The target is a YbhB/YbcL family Raf kinase inhibitor-like protein from the Parcubacteria group, possibly just one domain of it. The site is made mostly of loops, rich in proline, along with a few strand residues.

Target sequence: MKLVSSAFEDTTPIPPEYTCDGNNINPPLSIQTAPPGTKSFTLIMSDPDAPGEIWIHWTMWNIPPDTSEIAAGISPKNASIPGTSNIARHAVEGTTSFNTKGYGGPCPPSGTHRYIFRLYALDIPLNIPLTSRVFQIEEAMRGHVLGDASLMGTYSK

Starting design, a 77-residue minibinder: QLLREIRETYRELRAAYVEMVKAERRDERSAAALAASDDPDDEALLAEAEEDQAEFGIYYYLFTYWSGELLELLAQL

Predicted complex (target, then binder):
Amino acid sequence: MKLVSSAFEDTTPIPPEYTCDGNNINPPLSIQTAPPGTKSFTLIMSDPDAPGEIWIHWTMWNIPPDTSEIAAGISPKNASIPGTSNIARHAVEGTTSFNTKGYGGPCPPSGTHRYIFRLYALDIPLNIPLTSRVFQIEEAMRGHVLGDASLMGTYSK
Amino acid sequence: QLLREIRETYRELRAAYVEMVKAERRDERSAAALAASDDPDDEALLAEAEEDQAEFGIYYYLFTYWSGELLELLAQL
Repeated sequence: MKLVSSAFEDTTPIPPEYTCDGNNINPPLSIQTAPPGTKSFTLIMSDPDAPGEIWIHWTMWNIPPDTSEIAAGISPKNASIPGTSNIARHAVEGTTSFNTKGYGGPCPPSGTHRYIFRLYALDIPLNIPLTSRVFQIEEAMRGHVLGDASLMGTYSK
Repeated sequence: QLLREIRETYRELRAAYVEMVKAERRDERSAAALAASDDPDDEALLAEAEEDQAEFGIYYYLFTYWSGELLELLAQL
């Protein structure tokens, strides 16, 4: 399984339009070669370079197993899904380290930070509260991960 | 060198703290207004509460960021 973006290559800068210096919307993502038996995907975006704890910028679970693309800008302001995917009808966005739901883009006050998009293919959909944080998501995934993929982008203001 | 960085980081931390407290008070007021409303579907109150929560989230992030930076610098003493 692979996770890629048409907006930036792995290990390269995230374009400013997907950051606090632009429109602060999610970049486009493509899911390639899902494991057989995938019933849902979970996506977690994090900054491991934040001082102290890892900062969670975005979570989404119950992404439909037939999803091949996550369109740019479906978060945090709801985007239309006509002819793209049914993510908005099925997927749930969780509470981030900002204490809000939906995508919070890169905004490092200093230095260059790594932003890791990690996609999990699960053998079940998750049945967890709509207010779940990354800890609840990770506990619910335990024992159900068929595979995972990562995409990393960098950003400095 | 290190003392200058500590001082600059403290200034950023203090500025972020001041803005975070202002944003928290705003978020508390709009959340209370929504909770007291007779119309639970009031779109203007819902939008205001959501916007104030997001603003508090941003300043909470900045405060936490500069707090972490300051602790890392102090560990070098």

The binder meets the site with its second helix. Its Tyr60 and Tyr61 lie against the target's Trp55, with Tyr61 also reaching Phe98, Cys107 and Pro109, while its Tyr65 sits among the target's Pro51, Pro109 and His113. All structures and binding changes here are computed predictions, not experimental observations. Edited residues always belong to the binder, and each round builds on the running best, initially the starting design.

Round 1 is Gly57Ile/Glu69Val. Gly57 grazes the target's Phe98, and Glu69 rests on its Pro51. The pair is predicted to weaken binding sharply, and the model finds no reliable bound arrangement. Isoleucine may need more room than glycine leaves, and both new residues are β-branched, which helices tend to dislike.

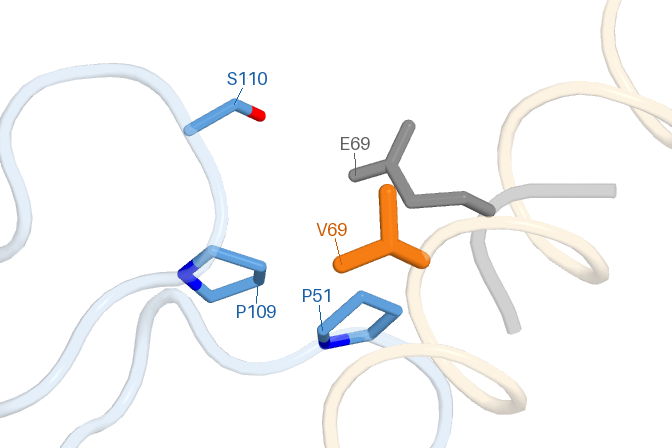
Glu69Val near the target's Pro51, Pro109 and Ser110, with the old side chain gray, the new one orange and target residues blue. Only one of the repeated predictions is pictured each time, with dashes for its possible hydrogen bonds; the text counts only contacts that most of the models share.

Round 2, Leu62Ile/Glu69Asp, changes a leucine that just brushes the target's Pro109 and the glutamate on Pro51. Predicted affinity falls steeply, with no dependable complex to inspect. Both swaps look conservative, but each brings a poorer helix former, and either could be responsible.

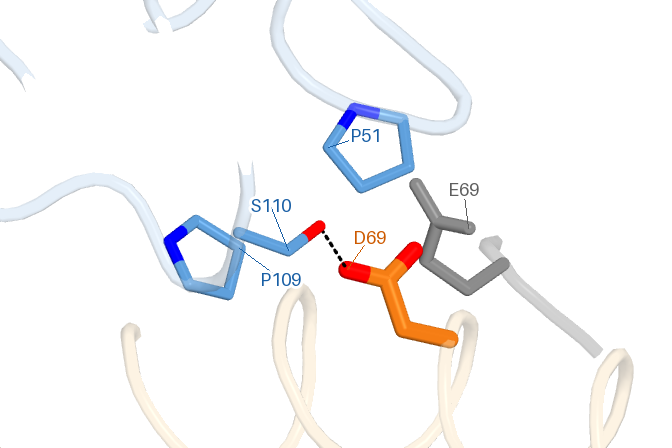
Glu69Asp with the target's Pro51, Pro109 and Ser110.

Round 3 tries Thr64Asn, at a threonine lying against the target's Trp55. This is expected to enhance affinity greatly, and it becomes the running best. Asn64 lies against the same tryptophan, so the contacts do not explain the gain. Perhaps a flat amide fits the indole ring better than a branched side chain does.

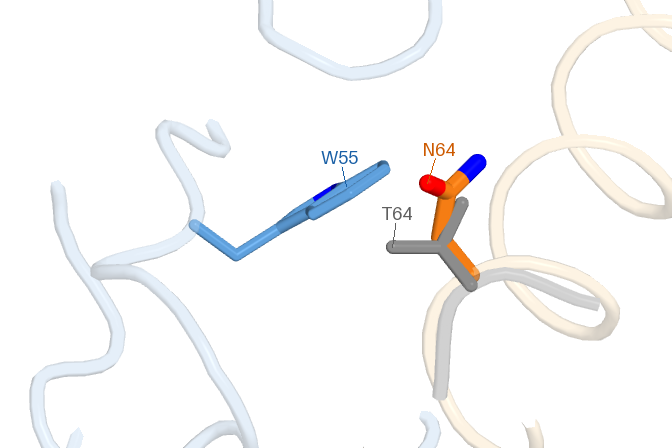
Thr64Asn beside the target's Trp55.

In round 4 the edits are Gln53Leu/Glu72Lys. Gln53 leans on the target's Thr100, while Glu72 contacts Pro51 and hydrogen-bonds to the backbone of Gly52. The variant is far inferior by the score and cannot be placed with confidence. Leucine removes a polar group and lysine reverses a charge, but their effects cannot be separated.

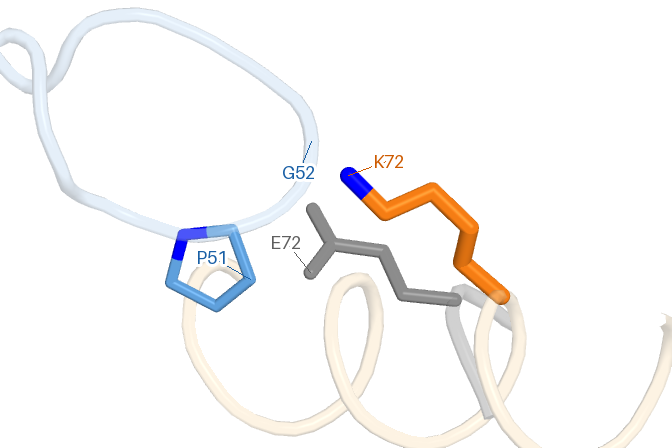
Glu72Lys near the target's Pro51 and Gly52, with the variant laid onto the earlier design's pose.

Round 5 is Tyr60Phe, which takes the hydroxyl off a ring nestled against the target's Trp55 and Asn99. The edit is predicted to be highly damaging, leaving the binding mode uncertain. The hydroxyl has no evident hydrogen bond to the target, so the cause is unclear, though its polarity may suit the edge of the interface.

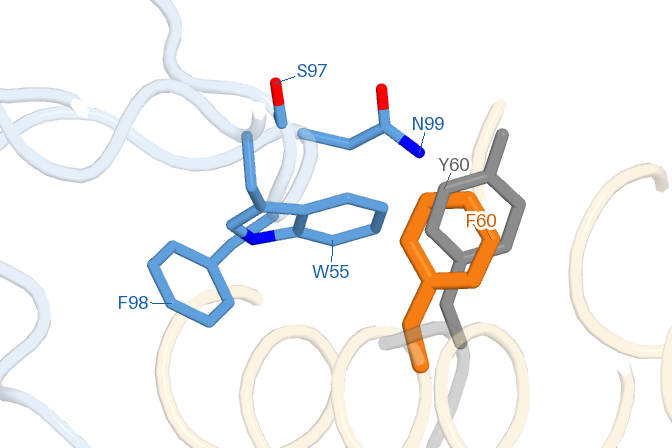
Tyr60Phe among the target's Trp55, Ser97, Phe98 and Asn99.

Round 6 combines Tyr65Ala/Gly68Met. Besides its packing, Tyr65 hydrogen-bonds to the target's His113 and to both the side chain and backbone of Ser110. Gly68 only skims Pro51. Together the edits are expected to reduce affinity drastically, and no convincing complex emerges. Alanine can replace neither the ring nor its hydrogen bonds, and methionine may also crowd the proline.

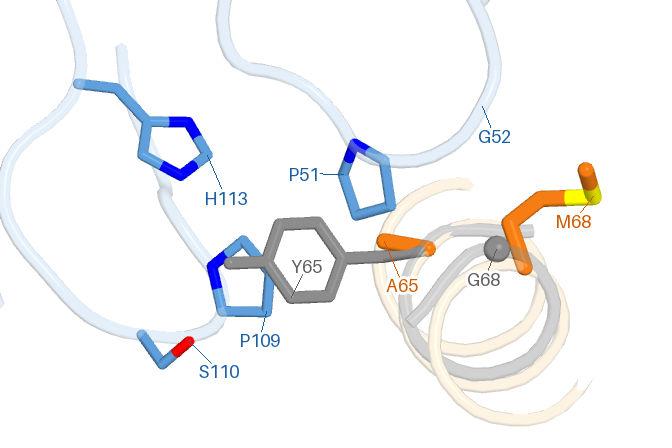
Tyr65Ala/Gly68Met with the target's Pro51, Gly52, Pro109, Ser110 and His113.

Round 7 tests Glu69Leu, where the glutamate now makes only glancing contact with the target's Pro51. Predicted affinity falls a long way, and the binder has no trustworthy placement. Leucine is a good helix former and a natural partner for proline, so the result is puzzling. In these surroundings, at least, a more hydrophobic side chain is not enough.

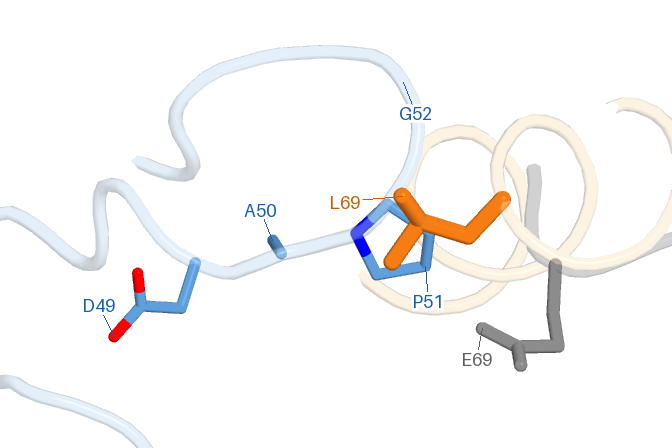
Glu69Leu by the target's Asp49, Ala50, Pro51 and Gly52, superposed on the earlier design's pose.

Round 8 brings Ile58Ser/Leu62Val. Ile58 has no lasting contact with the target, and Leu62 is at the fringe of its Pro109. The pair is predicted to weaken binding severely, with the docking left unresolved. Both side chains shrink, which could strip hydrophobic support from the helix or the rim of the interface.

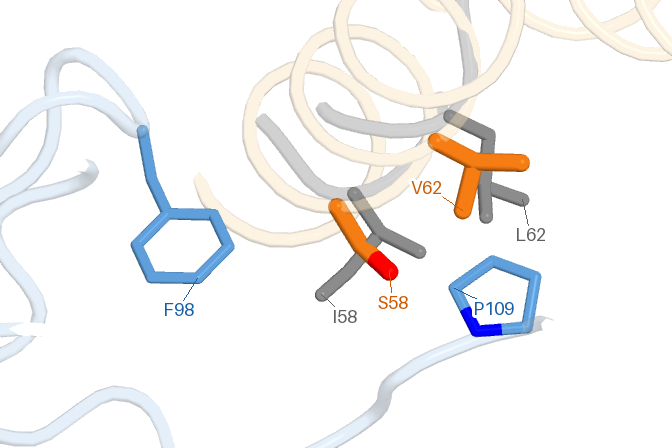
Ile58Ser/Leu62Val near the target's Phe98 and Pro109, overlaid on the earlier design's pose.

Round 9, Tyr65Met/Trp66Phe, alters the tyrosine bonded to the target's Ser110 and His113 and the tryptophan resting on its Pro109. By the score this is much inferior, and no credible complex forms in the model. Methionine keeps some bulk but cannot reproduce the hydroxyl's bonds, while phenylalanine offers the proline a smaller face. Either loss could matter.

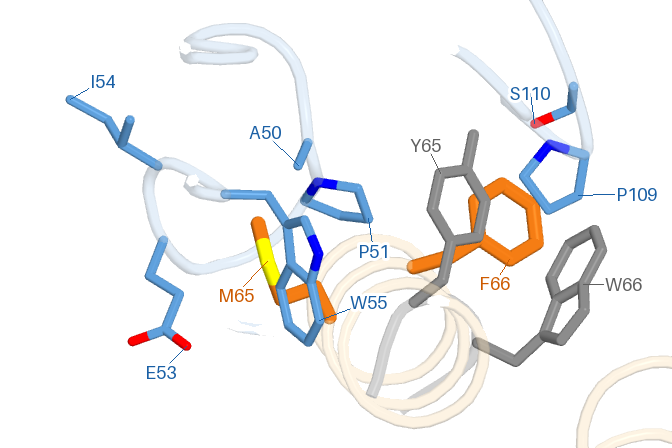
Tyr65Met/Trp66Phe on the earlier design's pose, with target residues including Pro51, Trp55, Pro109 and Ser110.

Round 10 is Asp27Phe/Gly68Ala. Asp27, in the first helix, makes no steady contact with the target, and Gly68 skims its Pro51. The variant is expected to reduce affinity. Phe27 still finds no partner, Ala68 presses on Pro51, and Leu62 settles onto Pro109, but Tyr65 loses its hydrogen bonds to His113 and the Ser110 backbone. The added methyl may shift the helix, trading well-aimed polar bonds for packing, though Phe27 cannot be ruled out.

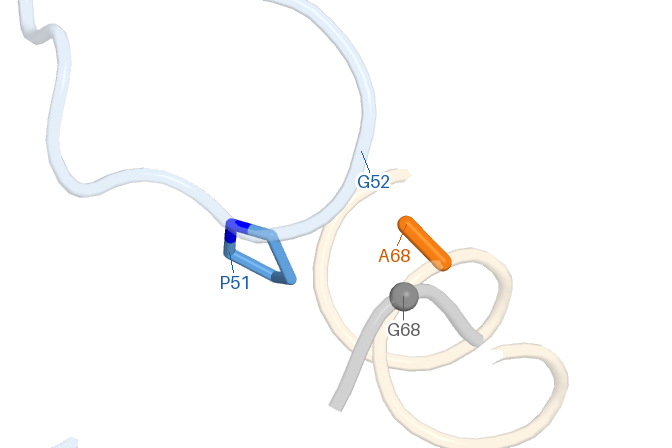
Gly68Ala next to the target's Pro51 and Gly52.

Round 11 makes the single edit Gln53Gly, at the contact with the target's Thr100. It is predicted to be very damaging, and the bound geometry becomes unreliable. Glycine gives up the contact and makes the helix more flexible. Since the variant carrying leucine here also lost ground, glutamine's mix of length and polarity may be what fits.

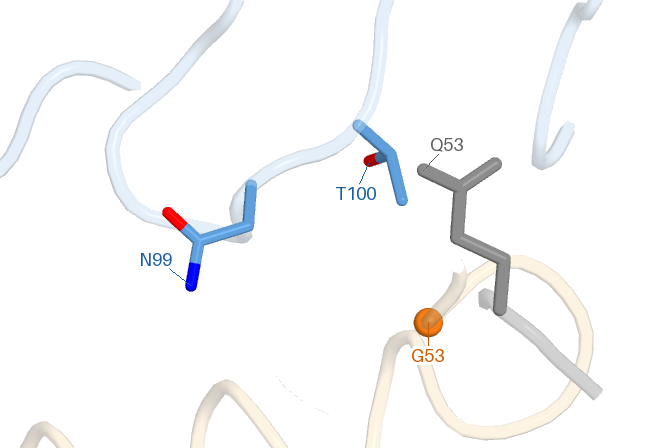
Gln53Gly with the target's Asn99 and Thr100.

Round 12 pairs Tyr60Arg/Trp66Ile, replacing the rings on the target's Trp55 and Asn99 and on its Pro109, respectively. Predicted affinity falls heavily, and the model settles on no clear arrangement. Aromatic faces pack well against tryptophan and proline, and a flexible arginine and a compact isoleucine are probably poor substitutes.

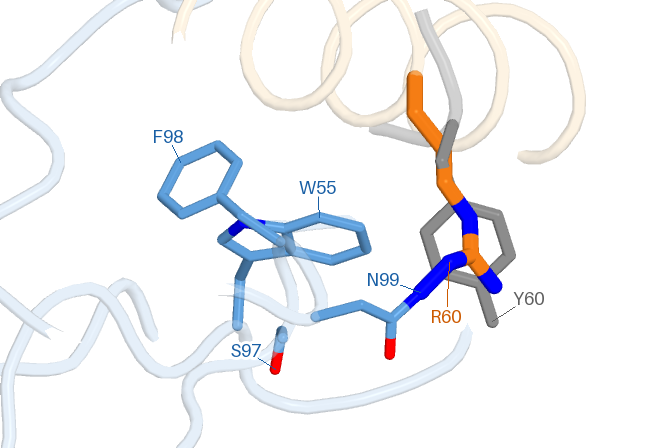
Tyr60Arg among the target's Trp55, Ser97, Phe98 and Asn99.

Round 13 is Glu69Leu/Glu72Arg. Glu69 brushes the target's Pro51, and Glu72 contacts that proline and bonds to the Gly52 backbone. The combination is predicted to strengthen binding and takes over as the running best. Both new side chains lie on Pro51, Arg72 hydrogen-bonds to its backbone, and Leu62 closes onto Pro109. Round 7 had Leu69 alone, so adding Arg72 is what turns the result around, possibly by securing the loop so that leucine can pack. Arg72 is untested without Leu69, and the lysine variant in round 4 does not settle whether charge alone would do.

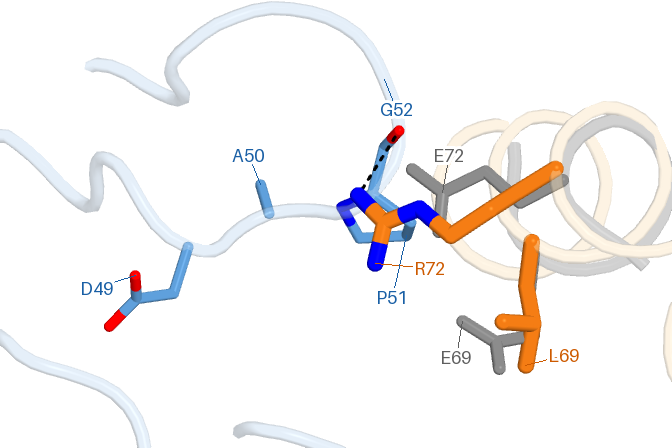
Glu69Leu/Glu72Arg against the target's Asp49, Ala50, Pro51 and Gly52.

Round 14 tries Ile58Leu/Leu62Phe. Ile58 has no persistent target contact, and Leu62 now sits on the target's Pro109. The pair is predicted to be advantageous and is carried forward as the running best. Leu58 reaches Cys107 and Phe62 covers both Cys107 and Pro109, although Tyr61 gives up a hydrogen bond to the Cys107 backbone. Broader hydrophobic coverage seems to outweigh that loss, but neither edit can take sole credit. The pattern fits rounds 2 and 8, where β-branched or smaller residues appeared here in inferior variants.

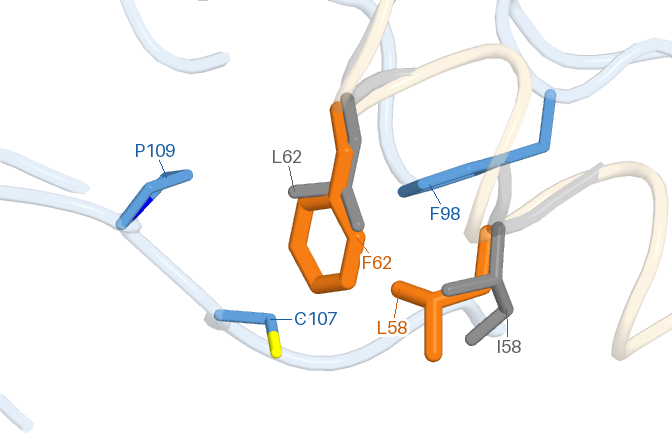
Ile58Leu/Leu62Phe with the target's Phe98, Cys107 and Pro109.

Round 15 is Tyr65His, at the ring that contacts the target's Pro51, Pro109, Ser110 and His113 and hydrogen-bonds to the last two. This is expected to reduce affinity greatly, and no firm placement results. Histidine is aromatic and polar, but probably too short to span those partners. With the alanine and methionine variants, it suggests a need for both tyrosine's ring and its hydroxyl.

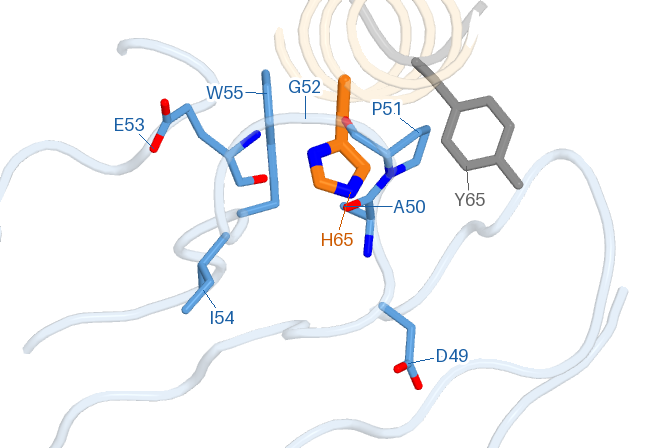
Tyr65His set onto the earlier design's pose, with target residues including Asp49, Pro51 and Trp55.

Round 16, Glu50Arg, changes a glutamate that rests on the target's Asn78 and hydrogen-bonds to its backbone. Predicted affinity falls sharply, and the complex is no longer well defined. Arginine cannot accept a hydrogen bond as a carboxylate does, and the target's nearby Lys77 may repel it.

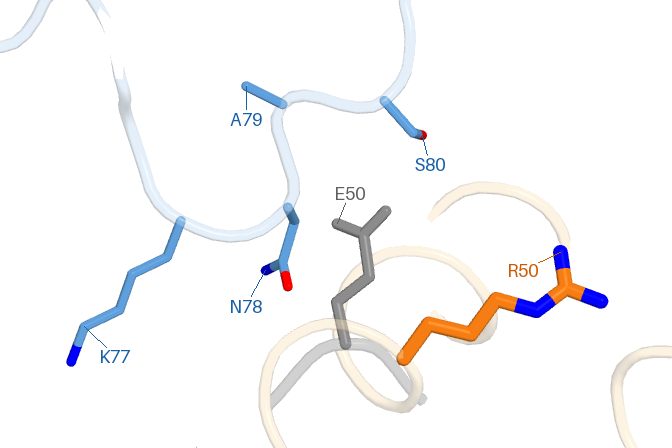
Glu50Arg near the target's Lys77, Asn78, Ala79 and Ser80, mapped onto the earlier design's pose.

Round 17 is Tyr60Arg/Arg72Glu, where Tyr60 lies on the target's Trp55 and Arg72 on its Pro51. The variant is far inferior by the score, with no secure binding mode. It removes the tyrosine ring and recreates the Leu69 and Glu72 pairing of round 7, so either edit could account for the drop.

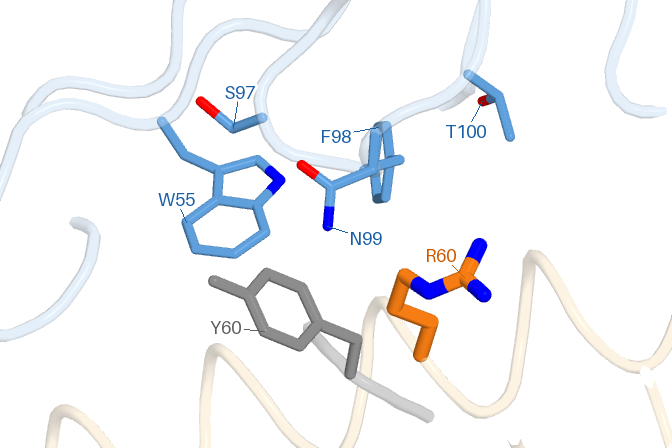
Tyr60Arg with the target's Trp55, Ser97, Phe98, Asn99 and Thr100.

The best design overall is that of round 14, carrying Ile58Leu/Leu62Phe/Thr64Asn/Glu69Leu/Glu72Arg. It is expected to bind far more strongly than the start, and its interface is modelled with confidence.

Final sequence: QLLREIRETYRELRAAYVEMVKAERRDERSAAALAASDDPDDEALLAEAEEDQAEFGLYYYFFNYWSGLLLRLLAQL

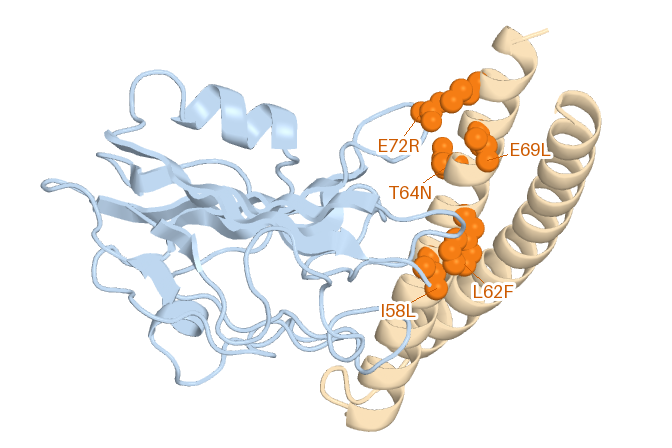
The whole final complex, with the target pale blue, the binder pale orange and side chains that differ from the start as orange spheres.

For this target, the predictions favor a helix with an aromatic center. Binder Tyr65 supplies a ring between the target's Pro51 and Pro109 and a hydroxyl for Ser110 and His113. The target's Trp55 is best met by Tyr60, Tyr61 and the small amide of Asn64, although position 61 was never varied. Its Cys107 and Pro109 suit broad hydrophobic cover from Leu58, Phe62 and Trp66, and its Pro51 suits Leu69 together with Arg72. At the other end, the model prefers the binder's Glu50 by the target's Asn78 and Gln53 by Thr100.

The predictions argue against replacing Tyr60 or Tyr65, even with close relatives, against positive charge at 50, and against Leu69 alongside Glu72. More tentatively, because these edits only came in pairs, they discourage adding bulk at glycines 57 and 68, shrinking 58 or 66, and putting β-branched residues at 62 or 69.